The target is the copper chaperone PCu(A)C.

Target sequence: MVHAHEYSAGALKIVHPFAAVSPPGATSGAAFIVRIENARPEQDRLIRATSPIASQVLLHQHETTSNGVMKMREVGFISVEGGANTNLGRDSGYHLMLHKLQKPLVAGDKFPATLYFERAGPVEVHFAVTPSASGSADKVQHHKH

Starting minibinder: MKRRINKNDIVELIDGKRYRVISARLIIDDKGNKFTIFDAKRLDTGEELMHFVNHDDDVYIIL

The two are predicted to dock like this:
């Protein structure tokens, strides 16, 4: 149950949705997906996301500048190319932004979300709030609790 | 604005918990809002946690 890290929707497999810790009183959060696998040749697009734990979920693109600062901006969709894996991890250039959190994001907890794909439709997933991005795959396998 | 959070800084979050920073990155959106994503070791437990916080409101550098 707490180790369910893959979700299927038509041709897509959504692998390891996770989120950073947000302390009590914080209003924003960041959520990631290790990868989305698309088994068909046709591209799909993640066009919207929602979660009851936030008033809005925004799709963001980010890039690191030469001085080590990351710039981010909202985008209208994230392409999921056919026959390929798309990363929405911390180093990928894309992430999900949670606005107006309803509660803190505590390590070891999960929260539900719906991802809306143009072709595959809505997909129910759970994001795991994890201790560390660099060790998250190992720790997600066992979840700290 | 407070300065960027750097490796080895001691920070305190708005819940009063203190951490030693392992790595950090300042993030700025199109509207100039500042956030920090950082990995840090909680001083009282040793747990290493990845945090995402509003840079100006959610975190304080203790020095």
């Amino acid at each position: 149950m707490v180790h369910a890290h893959e979700y299927s929707a038509g041709a897509l497999k959504i692998v390891h949705p996770f989120a950073a810790v947000s302390p009590p009183g914080a209003t924003s959060g960041a959520a990631f997906i290790v990868r989305i696998e698309n088994a068909r040749p046709e591209q799909d697009r993640l066009i919207r996301a929602t979660s009851p734990i936030a008033s809005q979920v925004l799709l963001h693109q980010h890039e690191t500048t030469s001085n080590g600062v990351m710039k981010m901006r909202e985008v209208g969709f994230i392409s999921v190319e056919g026959g390929a894996n798309t990363n929405l991890g911390r180093d990928s250039g894309y992430h999900l932004m949670l606005h107006k959190l309803q509660k803190p994001l505590v390590a070891g907890d999960k929260f539900p979300a719906t991802l809306y794909f143009e072709r595959a439709g809505p997909v129910e997933v759970h994001f795991a709030v994890t201790p560390s991005a660099s060790g998250s795959a190992d720790k997600v396998q066992h979840h700290k609790h | 604005m407070k300065r960027r959070i750097n490796k080895n800084d001691i920070v305190e979050l708005i819940d009063g918990k203190r951490y030693r920073v392992i790595s950090a990155r300042l993030i700025i959106d199109d509207k100039g809002n500042k956030f920090t994503i950082f990995d840090a070791k909680r001083l009282d437990t040793g747990e290493e946690l990845m945090h995402f916080v509003n840079h100006d409101d959610d975190v304080y550098i203790i020095l």

All structures and binding outcomes here are computed, not measured.

Binder residues S23 and F38 graze target R90, while binder E47 has no steady partner. Is it true that S23A/F38W/E47D would leave predicted binding unaffected?

No, it drops sharply. The mutant cannot be placed reliably on the target, so contacts offer no explanation. The starting design remains the incumbent, the best so far.

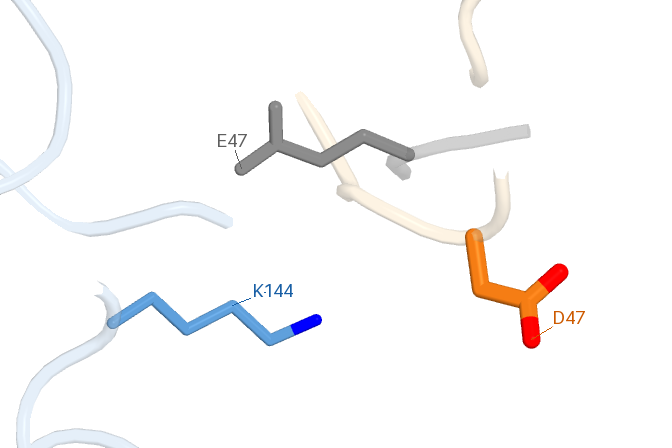
E47D near target K144, with the mutant laid onto the earlier pose (old side chain gray, new orange, target blue). Here and below, any dashes link polar atoms that lie close in one sampled model; the text counts only contacts that most of the models share.

Binder I37 rests on target F32 and R90, and binder L49 on target P131. Binder M50 touches target F18, A20 and R90, pairing backbones with V21 and P131. Does I37L/L49H/M50L raise, lower or preserve predicted binding?

It raises it, and this mutant becomes the incumbent. L37 keeps target F32, H49 meets target V21 and A107, and L50 keeps target A20, R90 and the V21 bond. Several contacts disappear, so better fit may be responsible, but no single change can be credited.

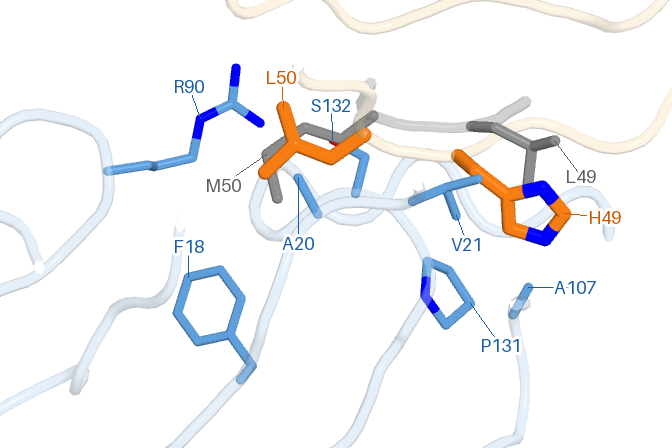
M50L and L49H among target F18, A20, V21, R90, A107 and P131.

Binder R25 touches target M70, hydrogen-bonds to R90's backbone and forms a salt bridge with D91. Binder L50 lies against target A20 and R90; binder E47 is free. If we make R25M/E47D/L50H, do we lose predicted affinity?

Yes, it falls steeply. M25 retains only target M70, and H50 trades target R90 for T130. Losing the salt bridge and placing a polar ring beside target A20 may both hurt.

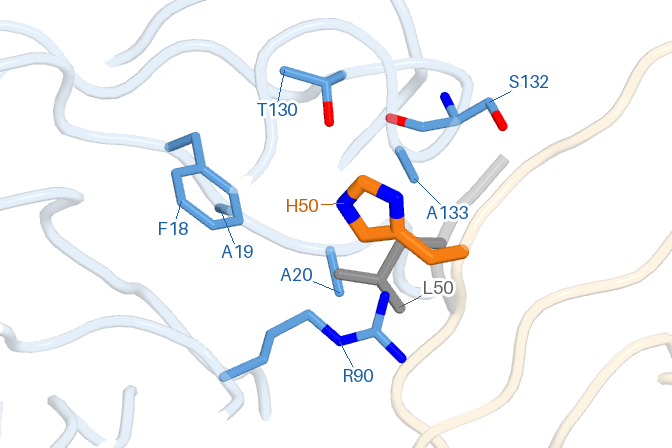
L50H beside target A20, R90 and T130.

Binder L26 leans on target V69 and pairs backbones with M70. Binder D30 brushes target M72 and R73, and binder E48 brushes target S132. Does the L26Q/D30Y/E48Q mutant lose modelled affinity?

Yes, affinity is predicted to fall. Y30 gains a backbone bond to target M72, and Q48 stays peripheral. Q26 keeps its backbone bond but leaves target V69, suggesting that this valine needs a nonpolar neighbour.

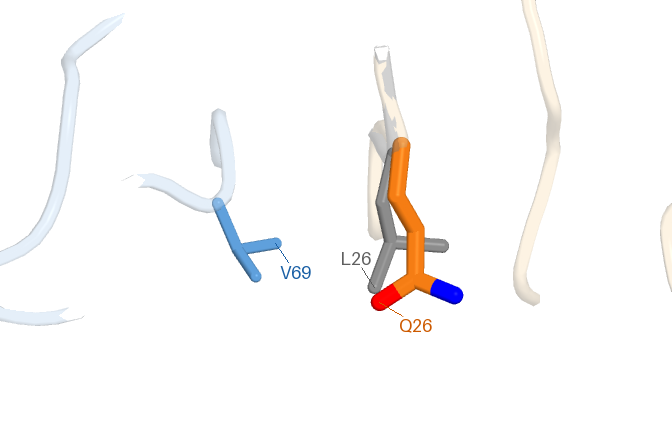
L26Q beside target V69.

Binder I14 sits on target P23 and G25, binder E48 near target S132, and binder L50 against target A20 and R90. Does I14V/E48L/L50E make a better predicted binder?

No, a much worse one. V14 shifts to target P24, and L48 makes only glancing contact. E50 leaves target A20 and forms a salt bridge with R90, while binder D39 loses its own. The mutant seems to sacrifice hydrophobic packing merely to swap salt bridges.

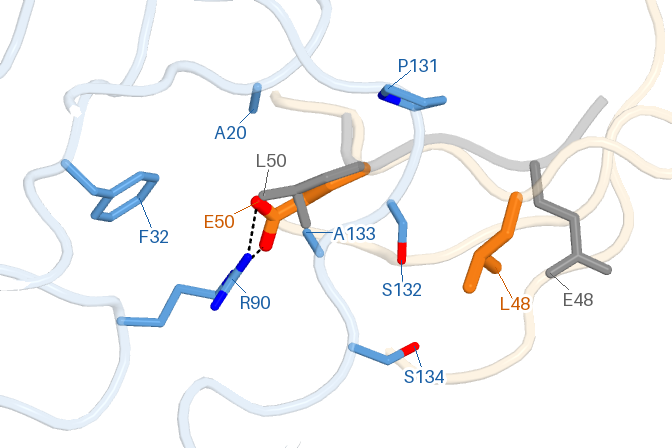
L50E and E48L with target A20, R90, P131 and S132.

Binder D15 touches target P24, binder D29 touches target M72, and binder D30 skims target M72 and R73. Is D15T/D29L/D30Y expected to improve, impair or maintain binding?

It likely impairs it. T15 and L29 keep the old partners and Y30 pairs backbones with target M72, but binder I14 loses target P23 and G25. A disturbed loop may outweigh the added bond.

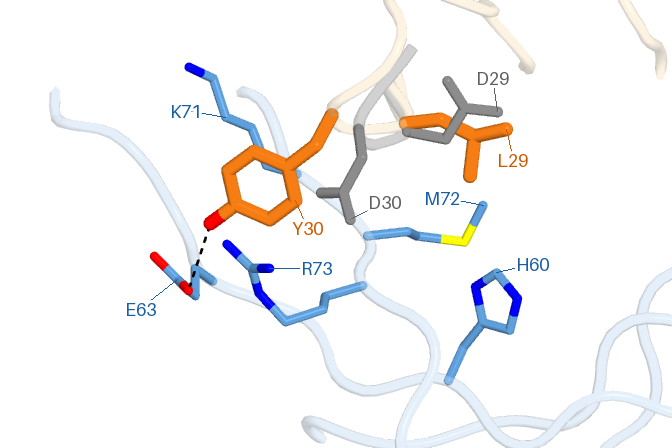
D30Y and D29L near target K71, M72 and R73.

Binder R4 skims target N67 to V69, binder F35 covers target M72 and M97, and binder D39 pairs its charge with target R90. Is it true that R4A/F35L/D39Q would leave computed binding unaffected?

No, it drops a long way. A4 loses contact, L35 only grazes target M72, and neutral Q39 hardly reaches target R90. Both the missing aromatic cover for the methionines and the broken salt bridge are plausible causes.

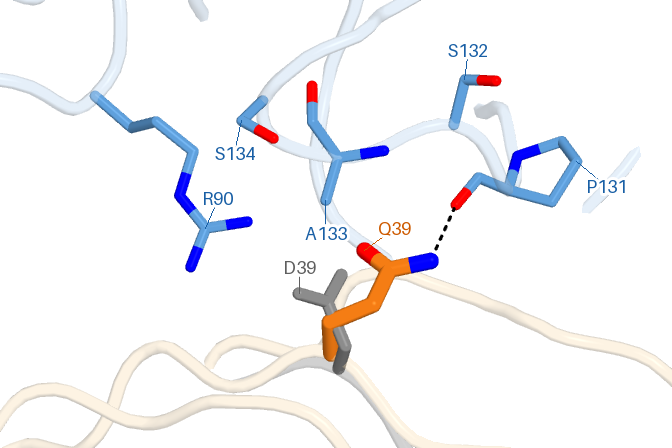
D39Q near target R90 and P131 to S134.

Binder L13 and L63 have no steady partners, while binder R25 engages target M70, R90 and D91. Does L13W/R25K/L63R raise, lower or preserve predicted binding?

It raises it, giving a new incumbent. W13 spreads across target V21, S22 and P23, and binder D57 gains hydrogen bonds to target T27. K25 keeps only target M70, and R63 stays free. The broad indole plausibly outweighs the lost salt bridge, though its effect is not isolated.

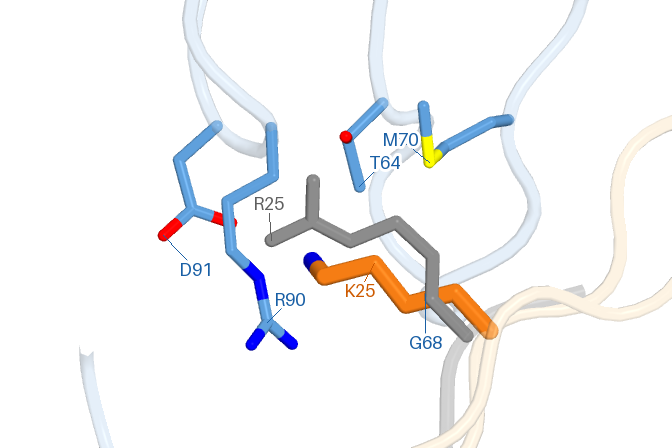
R25K with target M70, R90 and D91.

Binder F52 lies over target S28, G29, A30 and M97, its backbone bonding to target V21 and S22. Binder D30 and E48 make only light contact. If we make D30S/E48K/F52V, do we lose predicted affinity?

Yes, a great deal, and no dependable complex emerges. Valine is probably too short to cover the flat patch around target G29, although the altered charges could contribute.

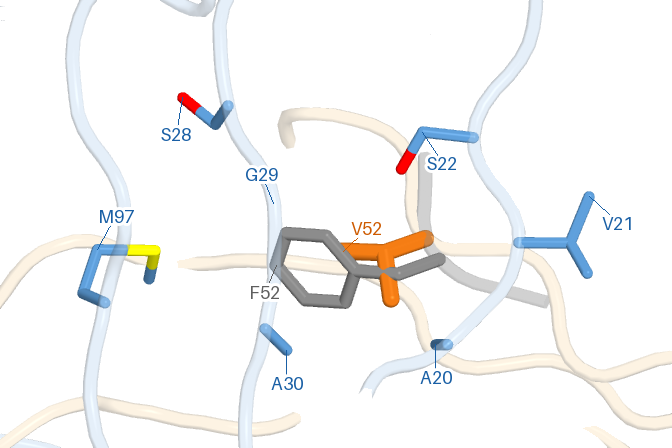
F52V, laid onto the earlier pose, near target S28, G29, A30 and M97.

Binder K25 rests on target M70, binder H51 on target V21, and binder E48 grazes target P131 and S132. Does the K25A/E48S/H51D mutant lose modelled affinity?

Yes, the predicted loss is large. Its placement is too uncertain to reveal why. Alanine and aspartate may simply offer too little surface to the target's methionine and valine.

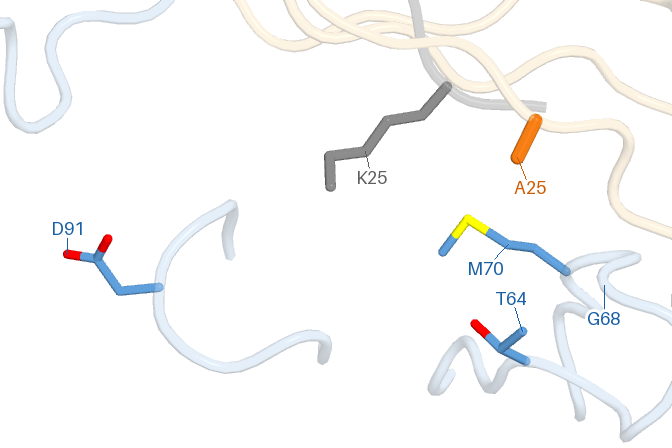
K25A near target M70 and D91.

Binder K25 touches target M70, binder L50 touches target A20, F32 and R90, and binder V59 touches target P23 and G25. Does K25R/L50N/V59F make a better predicted binder?

No, a far worse one. R25 recovers its bonds to target R90 and D91. N50 also hydrogen-bonds to target R90 but abandons A20 and F32, while binder F59 loses contact. The polar gains apparently cannot repay the lost packing.

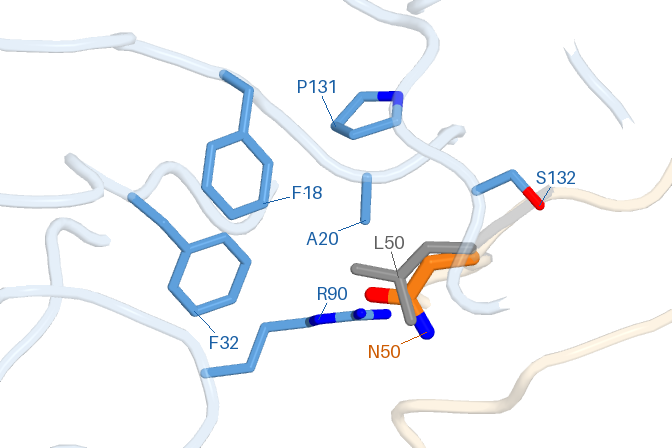
L50N among target A20, F32 and R90.

Binder F35 presses on target M72, while binder D30 and E48 sit at the fringe of the interface. Is D30Q/F35I/E48M expected to improve, impair or maintain binding?

It likely impairs it severely, leaving no trustworthy contacts to inspect. Suspicion falls on F35I, since the earlier mutant with an aliphatic replacement for this ring also fares badly.

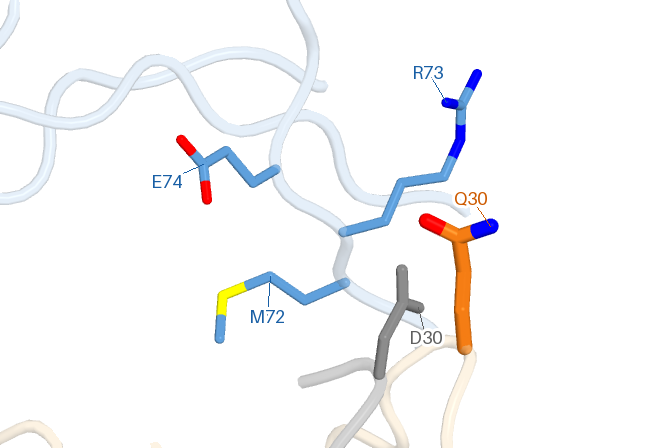
D30Q near target M72, R73 and E74.

Binder R4 brushes target N67 to V69, binder I14 meets target P24, and binder K25 meets target M70. Is it true that R4L/I14N/K25L would leave predicted binding unaffected?

No, it drops. L25 still reaches target M70, but L4 is free and N14 scarcely meets target P24. Binder F52 and D57 also lose hydrogen bonds to target S22 and T27, suggesting a looser hold on that loop.

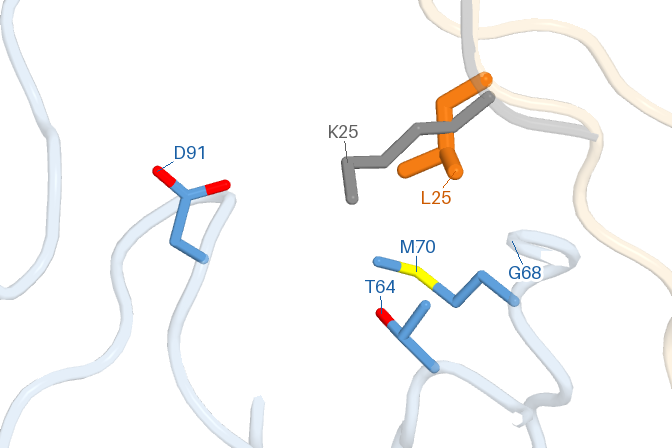
K25L near target M70 and D91.

Binder W13 spans target V21 to P23, binder L26 leans on target V69, and binder E48 skims target P131 and S132. Does W13F/L26A/E48L raise, lower or preserve computed binding?

It lowers it. F13 reaches only target P23, A26 keeps its backbone bond but loses target V69, and L48 remains marginal. The smaller side chains at 13 and 26 probably bury less nonpolar surface.

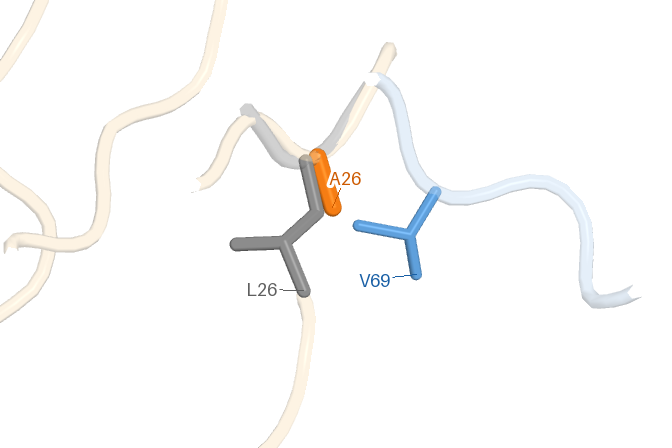
L26A beside target V69.

Binder D15 touches target P24 and binder F35 touches target M72. Binder I28 rests on target V69, pairing backbones with M70 and M72. If we make D15K/I28V/F35E, do we lose predicted affinity?

Yes, it falls heavily. V28 preserves its contacts, but K15 leaves target P24, E35 only brushes target M72, and binder D57 releases target T27. A carboxylate is presumably a poor substitute for a ring against methionine.

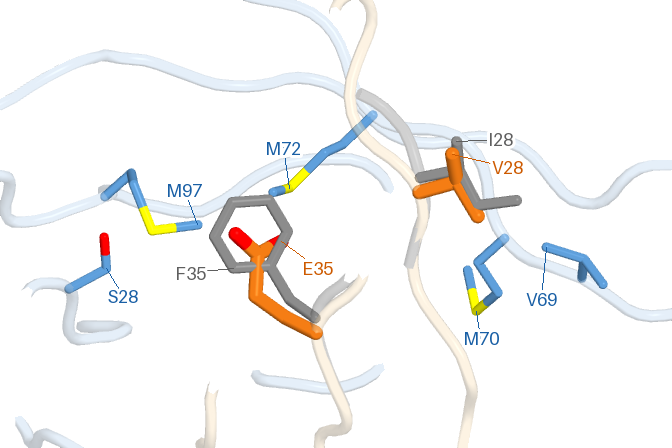
I28V and F35E with target V69, M70, M72 and M97.

Binder L50 contacts target A20, F32 and R90, binder H51 contacts target V21, and binder F52 covers target S28 to A30 and M97. Does the L50Q/H51Y/F52L mutant lose modelled affinity?

Yes, the predicted loss is severe, and no convincing arrangement is found. Polarity at binder position 50 and ring loss at 52 both echo earlier setbacks, but their effects cannot be separated here.

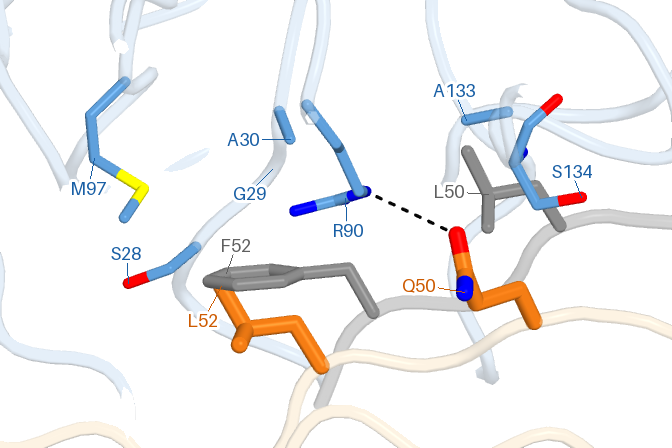
F52L and L50Q near target S28, G29, A30, R90 and M97.

Binder W13 covers target V21 to P23, binder L37 meets target F32, and binder H49 meets target V21, A107 and P131. Does W13H/L37I/H49V make a better predicted binder?

No, a much worse one. I37 keeps target F32, but H13 retains only target P23 and V49 only target V21. Reduced coverage around that target valine is a likely reason.

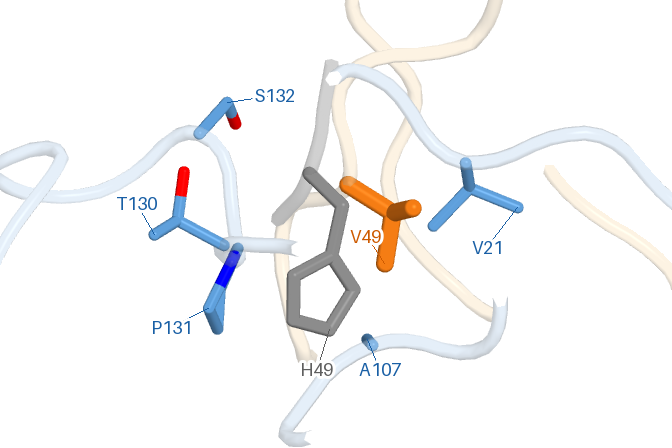
H49V with target V21, A107 and P131.

The best design overall carries I37L/L49H/M50L and L13W/R25K/L63R. It has a confidently modelled interface and is predicted to bind far better than the start.

Its sequence: MKRRINKNDIVEWIDGKRYRVISAKLIIDDKGNKFTLFDAKRLDTGEEHLHFVNHDDDVYIIR

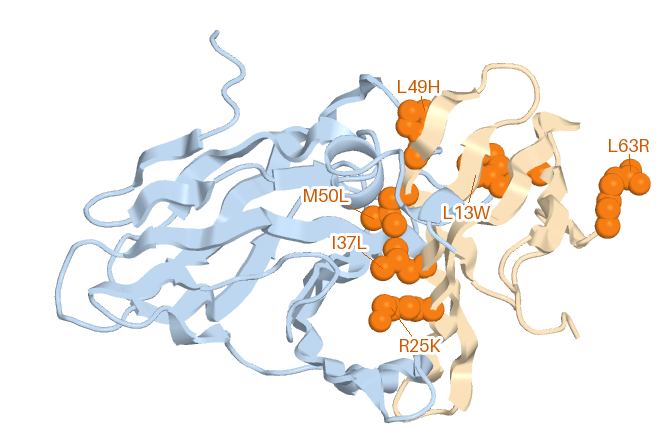
The final complex, with the target pale blue, the binder pale orange and changed side chains as orange spheres.

The predictions favor a binder that pairs backbones at two sites: positions 26 and 28 with target M70 and M72, and positions 50 and 52 with target V21. Because the changes come in groups, side-chain preferences remain inferences. They point to phenylalanine at 35 against target M72, phenylalanine at 52 over target S28 to A30, tryptophan at 13 across target V21 to P23, and leucines at 26 and 50 against target V69 and A20. Binder H49 and the salt bridge from binder D39 to target R90 also look worth keeping.

The predictions disfavor polar residues at binder position 50, smaller replacements for the aromatic side chains, and changes that loosen contact with the target's S22 to T27 loop. An added hydrogen bond or salt bridge does not appear to compensate for lost nonpolar packing.